Side-chain swaps in a nanobody designed against a Legionellales 8-oxo-dGTP diphosphatase

Target, 8-oxo-dGTP diphosphatase (possibly one domain of the protein): MASTSQVSVAIGVIRQDASILVTRRLPSVDCPNLWEFPGGKMQQHETVEAGLARELYEEINIQVVSCRPVVQFRHVYSHAIVTAYVYLIQHYLGEPKSIEGQQMQWVTLEEILDLNMLDANKVIISQL

Starting nanobody: EVQLVESGGGVVQPGGSLRLSCAASGSTISNAFLAWYRQAPGKQRELVALILKDGRAASADSVKGRFTISRVNAKDTVYLQMNSLRPEDTALYYCYMLRFERGEFSHYWGQGTLVTVSS

A model of the two together, with the target as the first chain:
Amino acid sequence: MASTSQVSVAIGVIRQDASILVTRRLPSVDCPNLWEFPGGKMQQHETVEAGLARELYEEINIQVVSCRPVVQFRHVYSHAIVTAYVYLIQHYLGEPKSIEGQQMQWVTLEEILDLNMLDANKVIISQL
Amino acid sequence: EVQLVESGGGVVQPGGSLRLSCAASGSTISNAFLAWYRQAPGKQRELVALILKDGRAASADSVKGRFTISRVNAKDTVYLQMNSLRPEDTALYYCYMLRFERGEFSHYWGQGTLVTVSS
Repeated sequence: MASTSQVSVAIGVIRQDASILVTRRLPSVDCPNLWEFPGGKMQQHETVEAGLARELYEEINIQVVSCRPVVQFRHVYSHAIVTAYVYLIQHYLGEPKSIEGQQMQWVTLEEILDLNMLDANKVIISQL
Repeated sequence: EVQLVESGGGVVQPGGSLRLSCAASGSTISNAFLAWYRQAPGKQRELVALILKDGRAASADSVKGRFTISRVNAKDTVYLQMNSLRPEDTALYYCYMLRFERGEFSHYWGQGTLVTVSS
């Protein structure tokens, strides 16, 4: 039986007043130049909270203090089954800044309509 | 089988109004993310307006103040009220539904309804 890879992704929703933080996928990656919520693949044996904290520190230089789950969803792509764990970052230390070169922007719900976003991110938006 | 059927398109003079309807069958809309997209000839499909399951809504800058999305869950219908129409609003308008249940999502498109704003 052909194996389909399983990927778990931790995603952080970071709010400041009525805005949320989004980052733009680099031109060199799959689905390039689309806007998304910050996060990334979890390592094996990593808890969601640990993976999320690591990814947000690496990508946007913040230290997560507290977070809570918002939504979990699974989607089957052509060569992978992706499970996304979406958490609201309630408290963090540091000022977000792009460490990996991605564009970063604080946006309201209205401003999100003008951005090119992955379809799966519409699930996240629908839960906020 | 889930289907979205748009109606209400037509030819209208600049400054006129139209109301588009999108009826869902095979699914309720109460827990759905709903949107209207449009595609003019030679252009990419663009998001025009969205409405969340809790009623929060937003419209693209190009139509802000002129177009209003609404939903009537009891009728499984979403609407786009289009006022102060301009020639650049001429496009095929598509209804979009994203359903999210039990940890999985799926999306559906209608076939579109044509709006022509003739100068």

The site comprised target helix residues L109, E110, L113, D114, K122, V123 and I125 to Q127, strand residues R15 and V71 to H75, and the terminal L128. The nanobody's CDR2 lay against the helical face, and CDR3 reached across to the strand. Both chains are numbered sequentially, without an antibody numbering scheme. Every structure and binding outcome here was computed, and none rests on measurement. Each trial swapped nanobody residues in the baseline, the best design up to that point.

Trial 1. K53->V/G103->V gave a poorer predicted binder. In the starting design, K53 of CDR2 had only grazed target S126 and Q127, while G103 of CDR3 formed a backbone hydrogen bond with target R74. The variant had no reliable pose, so neither valine could be singled out as the cause.

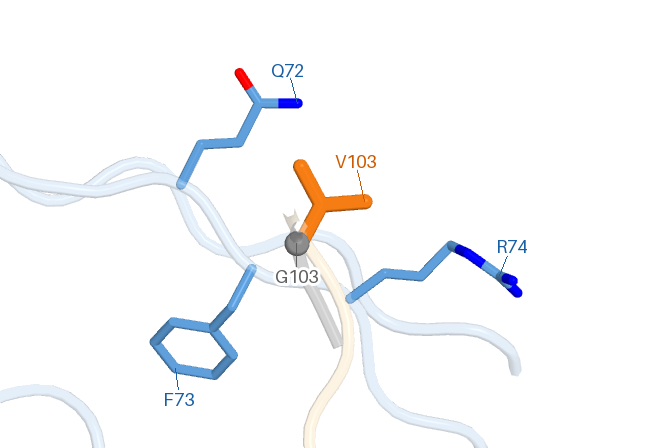
G103->V beside target Q72, F73 and R74, with the old residue in gray, the new in orange and the target in blue. Each close-up shows one of several predicted models, with close polar atoms joined by dashes; the text goes by what most predictions agree on, which may be fewer bonds.

Trial 2. With A57->T/F105->Y, predicted affinity decreased sharply. A57 in CDR2 had made no persistent contact, whereas F105 in CDR3 had rested against target F73, H75, A120 and V123. Both swaps added a hydroxyl group, but the complex could not be modelled with confidence, leaving their separate effects unknown.

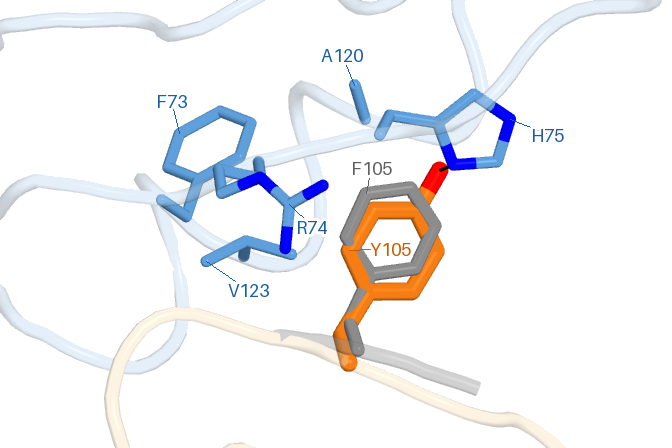
F105->Y with target F73, R74, H75, A120 and V123.

Trial 3. F33->D/F105->L was expected to be a much weaker binder, and yielded no dependable pose. F33 in CDR1 had lain against target K122 and S126. Aspartate might have paired with the lysine, but the swaps removed two aromatic rings from the interface, and the lost packing plausibly mattered more.

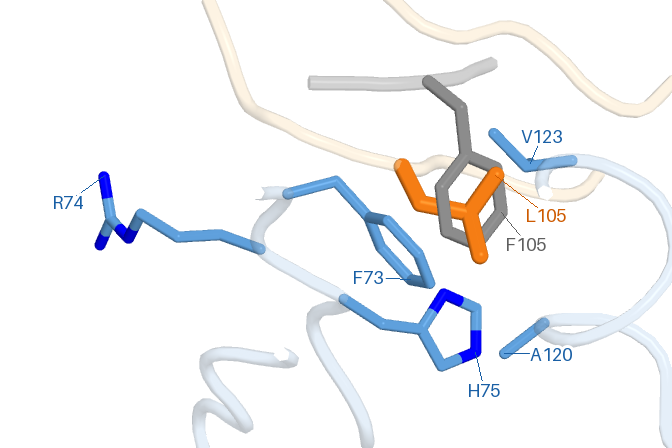
F105->L near target F73, H75, A120 and V123.

Trial 4. R102->G/H107->E, both in CDR3, increased predicted affinity and became the baseline. Position 102 had no lasting contact before or after. H107 had brushed target D119, whereas E107 formed a salt bridge with target K122. Nanobody L50 and A58 gained packing on L109, and D61 a backbone hydrogen bond to D114, while Y37 lost its bond to K122 and F100 its packing on Q127. The new charge pair was a likely contributor, although the swaps were never separated.

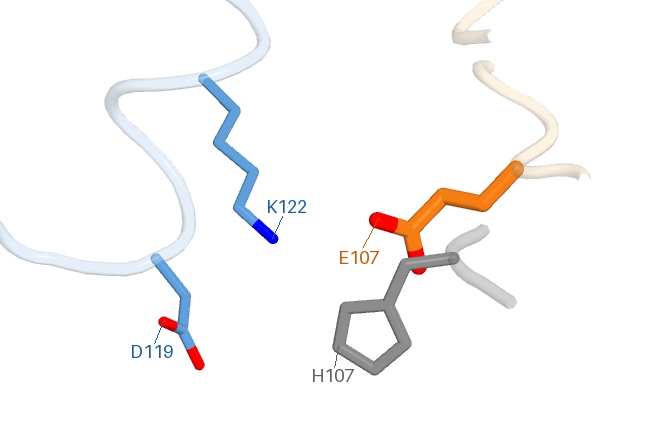
H107->E with target D119 and K122.

Trial 5. L52->M/D54->N in CDR2 was a far poorer predicted binder. L52 had packed against target L109 and L128, and D54 had made no stable contact. No trustworthy pose emerged. Flexible methionine may have fitted between the target leucines less well, though an effect of D54 on the loop could not be excluded.

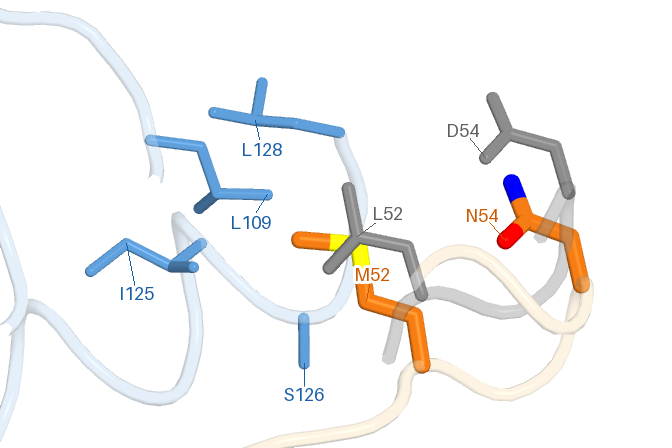
L52->M/D54->N near target L109, I125, S126 and L128.

Trial 6. Predicted affinity fell steeply with L50->I/L52->I, and the binding mode became uncertain. Together these CDR2 leucines had covered target L109, L113 and L128. Isoleucine is equally large and similarly hydrophobic but branches closer to the backbone, which suggested that shape mattered at one or both positions.

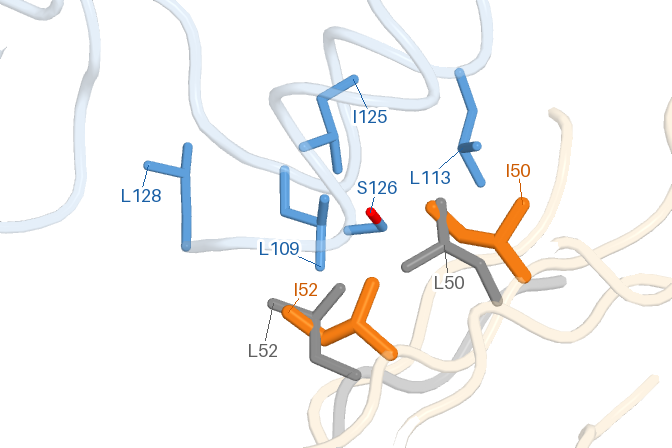
L50->I/L52->I near target L109, L113 and L128.

Trial 7. K53->F/F100->N was expected to be a weaker binder. Position 53 stayed peripheral, exchanging a glancing contact with target Q127 for similar ones with S126 and L128. In CDR3, F100 had packed on target V71, but N100 merely skimmed Q127. The loss of that nonpolar contact was the more evident explanation.

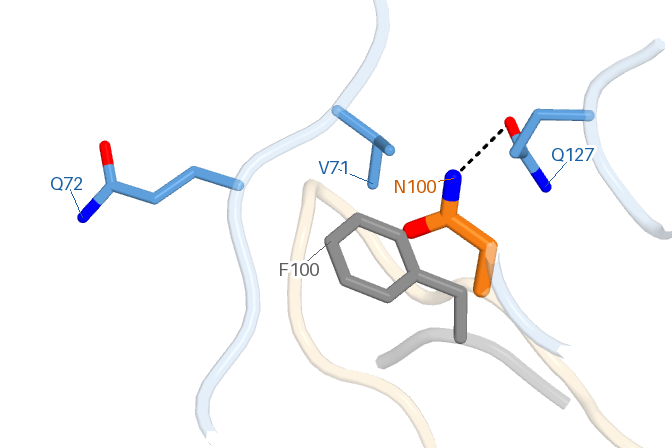
F100->N with target V71, Q72 and Q127.

Trial 8. F100->I alone produced a better predicted binder and was carried forward. Isoleucine kept the contact with target V71 and added packing on Q127. Nanobody L52 also settled against S126 and Y96 against K122, while F105 gave up contacts with V71 and Q127. A compact aliphatic side chain apparently suited this spot between strand and helix better than a ring.

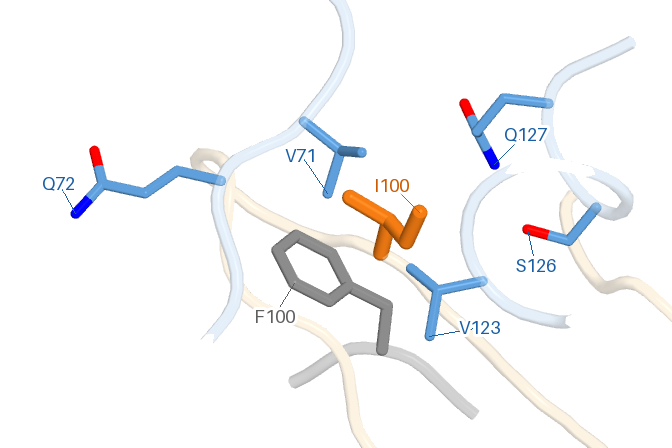
F100->I among target V71, V123, S126 and Q127.

Trial 9. L50->A/R56->I caused a large decrease in predicted affinity and left no credible pose. L50 had covered target L109 and L113, a role for which alanine was probably too short. R56 in CDR2 had hydrogen-bonded to the backbone of target L128, despite lying near the positive R15. Isoleucine removed that like charge but offered no side-chain donor.

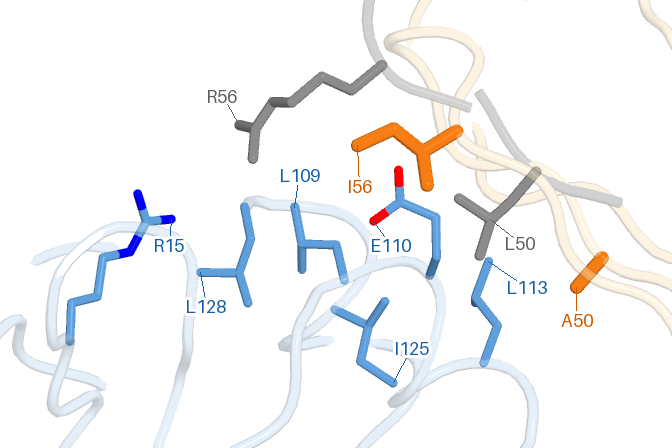
L50->A/R56->I near target R15, L109, L113 and L128.

Trial 10. A58->D/I100->Y was expected to bind far more weakly. A58 in CDR2 had sat against target L109 and E110, and I100 against V71 and Q127. The variant's pose was unresolved, but aspartate could have been repelled by E110, and tyrosine restored a bulky ring where isoleucine had done better than phenylalanine.

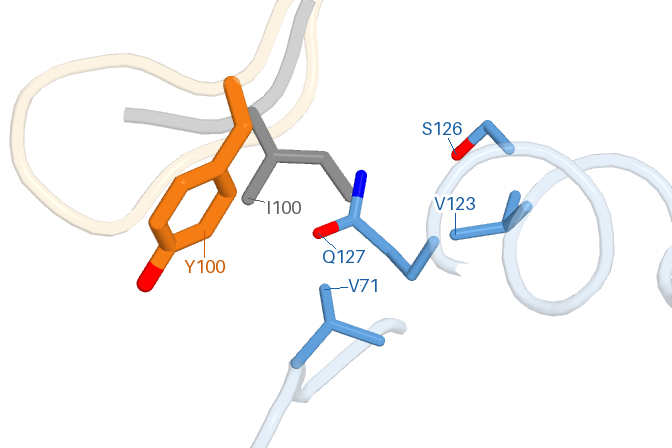
I100->Y laid onto the earlier design's pose, with target V71, V123, S126 and Q127.

Trial 11. A58->L/G103->L made a much poorer predicted binder. L58 still met target L109 and E110. G103 had by now only marginal contact with V71 and Q72, whereas L103 packed on Q72 and restored the backbone bond to R74, which also regained a salt bridge with nanobody E104. However, L50 lost L109 and E107 lost K122. Extra bulk at 58 may have displaced the nanobody, though the contacts hardly explained so large a drop.

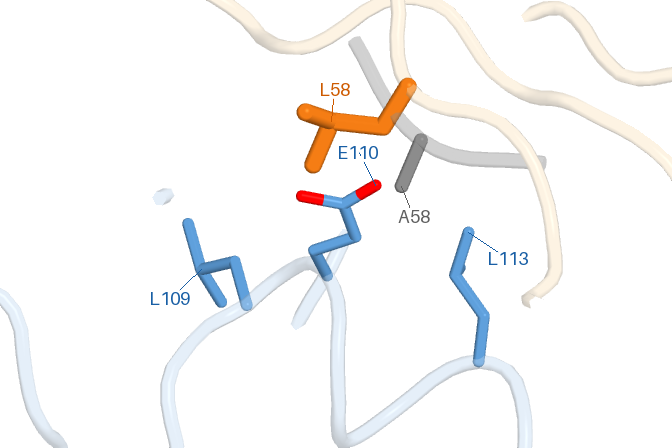
A58->L against target L109, E110 and L113.

Trial 12. For R56->Y/A58->L, predicted affinity again decreased greatly, this time without a reliable pose. The swaps removed the arginine that bonded to target L128 and enlarged the residue facing L109 and E110. Either could have disturbed the seating of CDR2.

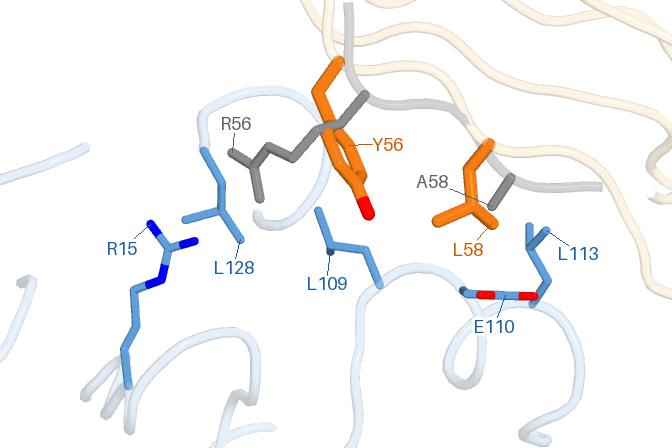
R56->Y/A58->L near target R15, L109, E110, L113 and L128.

Trial 13. The single swap L98->N was expected to be a weaker binder. This CDR3 leucine had packed on target V123, while asparagine only grazed K122 and S126. Nanobody L52 lost its packing on S126, and R56 no longer lay close to R15. A polar amide of similar size was evidently a poor substitute for hydrophobic contact with the valine.

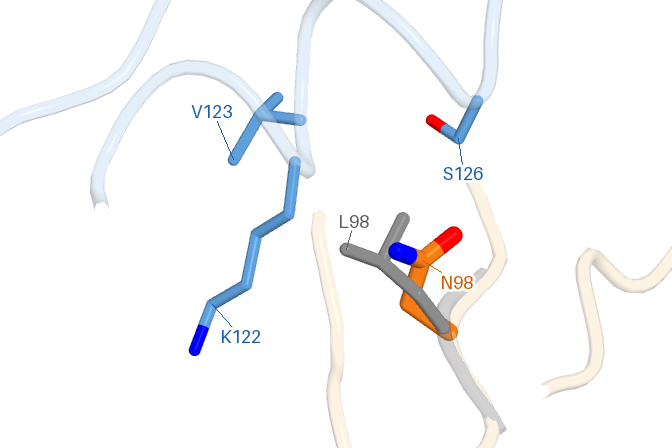
L98->N with target K122, V123 and S126.

Trial 14. R56->F/I100->R yielded a far poorer predicted binder that could not be placed with confidence. Phenylalanine could not reproduce the hydrogen bond from R56 to target L128. Arginine put a long, charged side chain where I100 had met V71 and Q127, probably an unfavorable exchange beside a nonpolar residue.

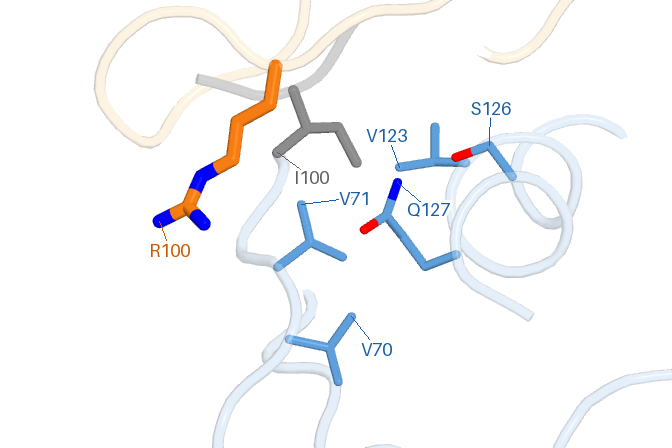
I100->R laid onto the earlier design's pose, with target V70, V71, V123, S126 and Q127.

Trial 15. A58->N/G103->M lowered predicted affinity substantially. N58 contacted target E110 and L113 rather than L109 and E110. M103 packed on Q72 and made the backbone bond to R74 that the baseline glycine lacked, while L52 lost S126 and R56 moved away from R15. As in trial 11, strand contacts improved despite the decline, implicating position 58 without isolating it.

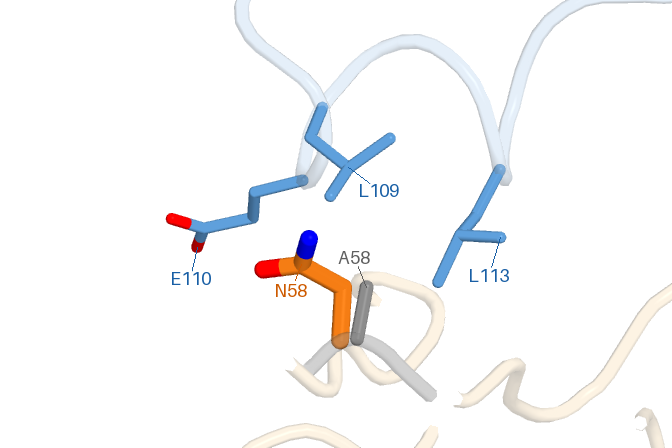
A58->N against target L109, E110 and L113.

Trial 16. G103->V/F105->Y was a better predicted binder and became the baseline. V103 packed on target Q72 and formed the backbone bond with R74, and the E104 salt bridge to R74 returned. Y105 kept the ring's packing on F73 and V123 and added a hydrogen bond to H75. Valine favors extended backbones and may have helped the loop pair with the strand. Both swaps had appeared in poorer variants in trials 1 and 2, so their partners or the earlier background probably accounted for those results.

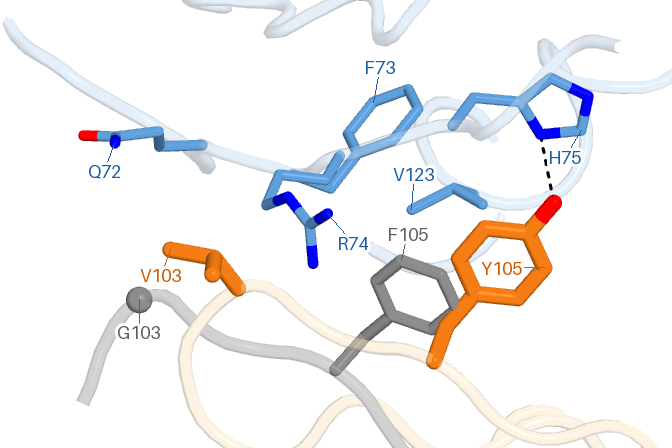
G103->V/F105->Y with target Q72, F73, R74, H75 and V123.

The best design was that of trial 16, carrying F100->I/R102->G/G103->V/F105->Y/H107->E, all in CDR3. It had a confidently modelled interface and was expected to be a much stronger binder than the starting nanobody.

Final nanobody: EVQLVESGGGVVQPGGSLRLSCAASGSTISNAFLAWYRQAPGKQRELVALILKDGRAASADSVKGRFTISRVNAKDTVYLQMNSLRPEDTALYYCYMLRIEGVEYSEYWGQGTLVTVSS

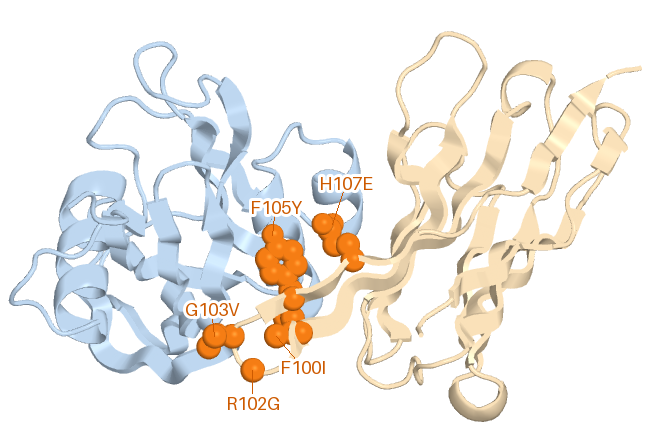
The final complex, with the target pale blue, the nanobody pale orange and the changed side chains as orange spheres.

Overall, the predictions favored nonpolar cover of the target's helices, combined with polar contacts at the edges. Single swaps gave the firmest evidence: nanobody position 98 preferred leucine to asparagine against target V123, and position 100 preferred isoleucine to phenylalanine near V71, V123 and Q127. Paired swaps supported valine at 103 against Q72 with a backbone bond to R74, tyrosine at 105 across F73, V123 and H75, and glutamate at 107 facing K122, with the unchanged E104 pairing with R74.

Elsewhere, the predictions favored retaining nanobody L50 and L52 over target L109 and L113, a small alanine at 58 beside E110, R56 as a donor to the L128 backbone, and F33 against S126. They argued against polar or bulky residues at 98 and 100 (asparagine at either, tyrosine or arginine at 100), larger residues at 58, and loss of the ring at 105. Apart from position 98, these cautions came from paired swaps, as did the finding that even conservative changes to the CDR2 leucines accompanied much weaker predicted binding.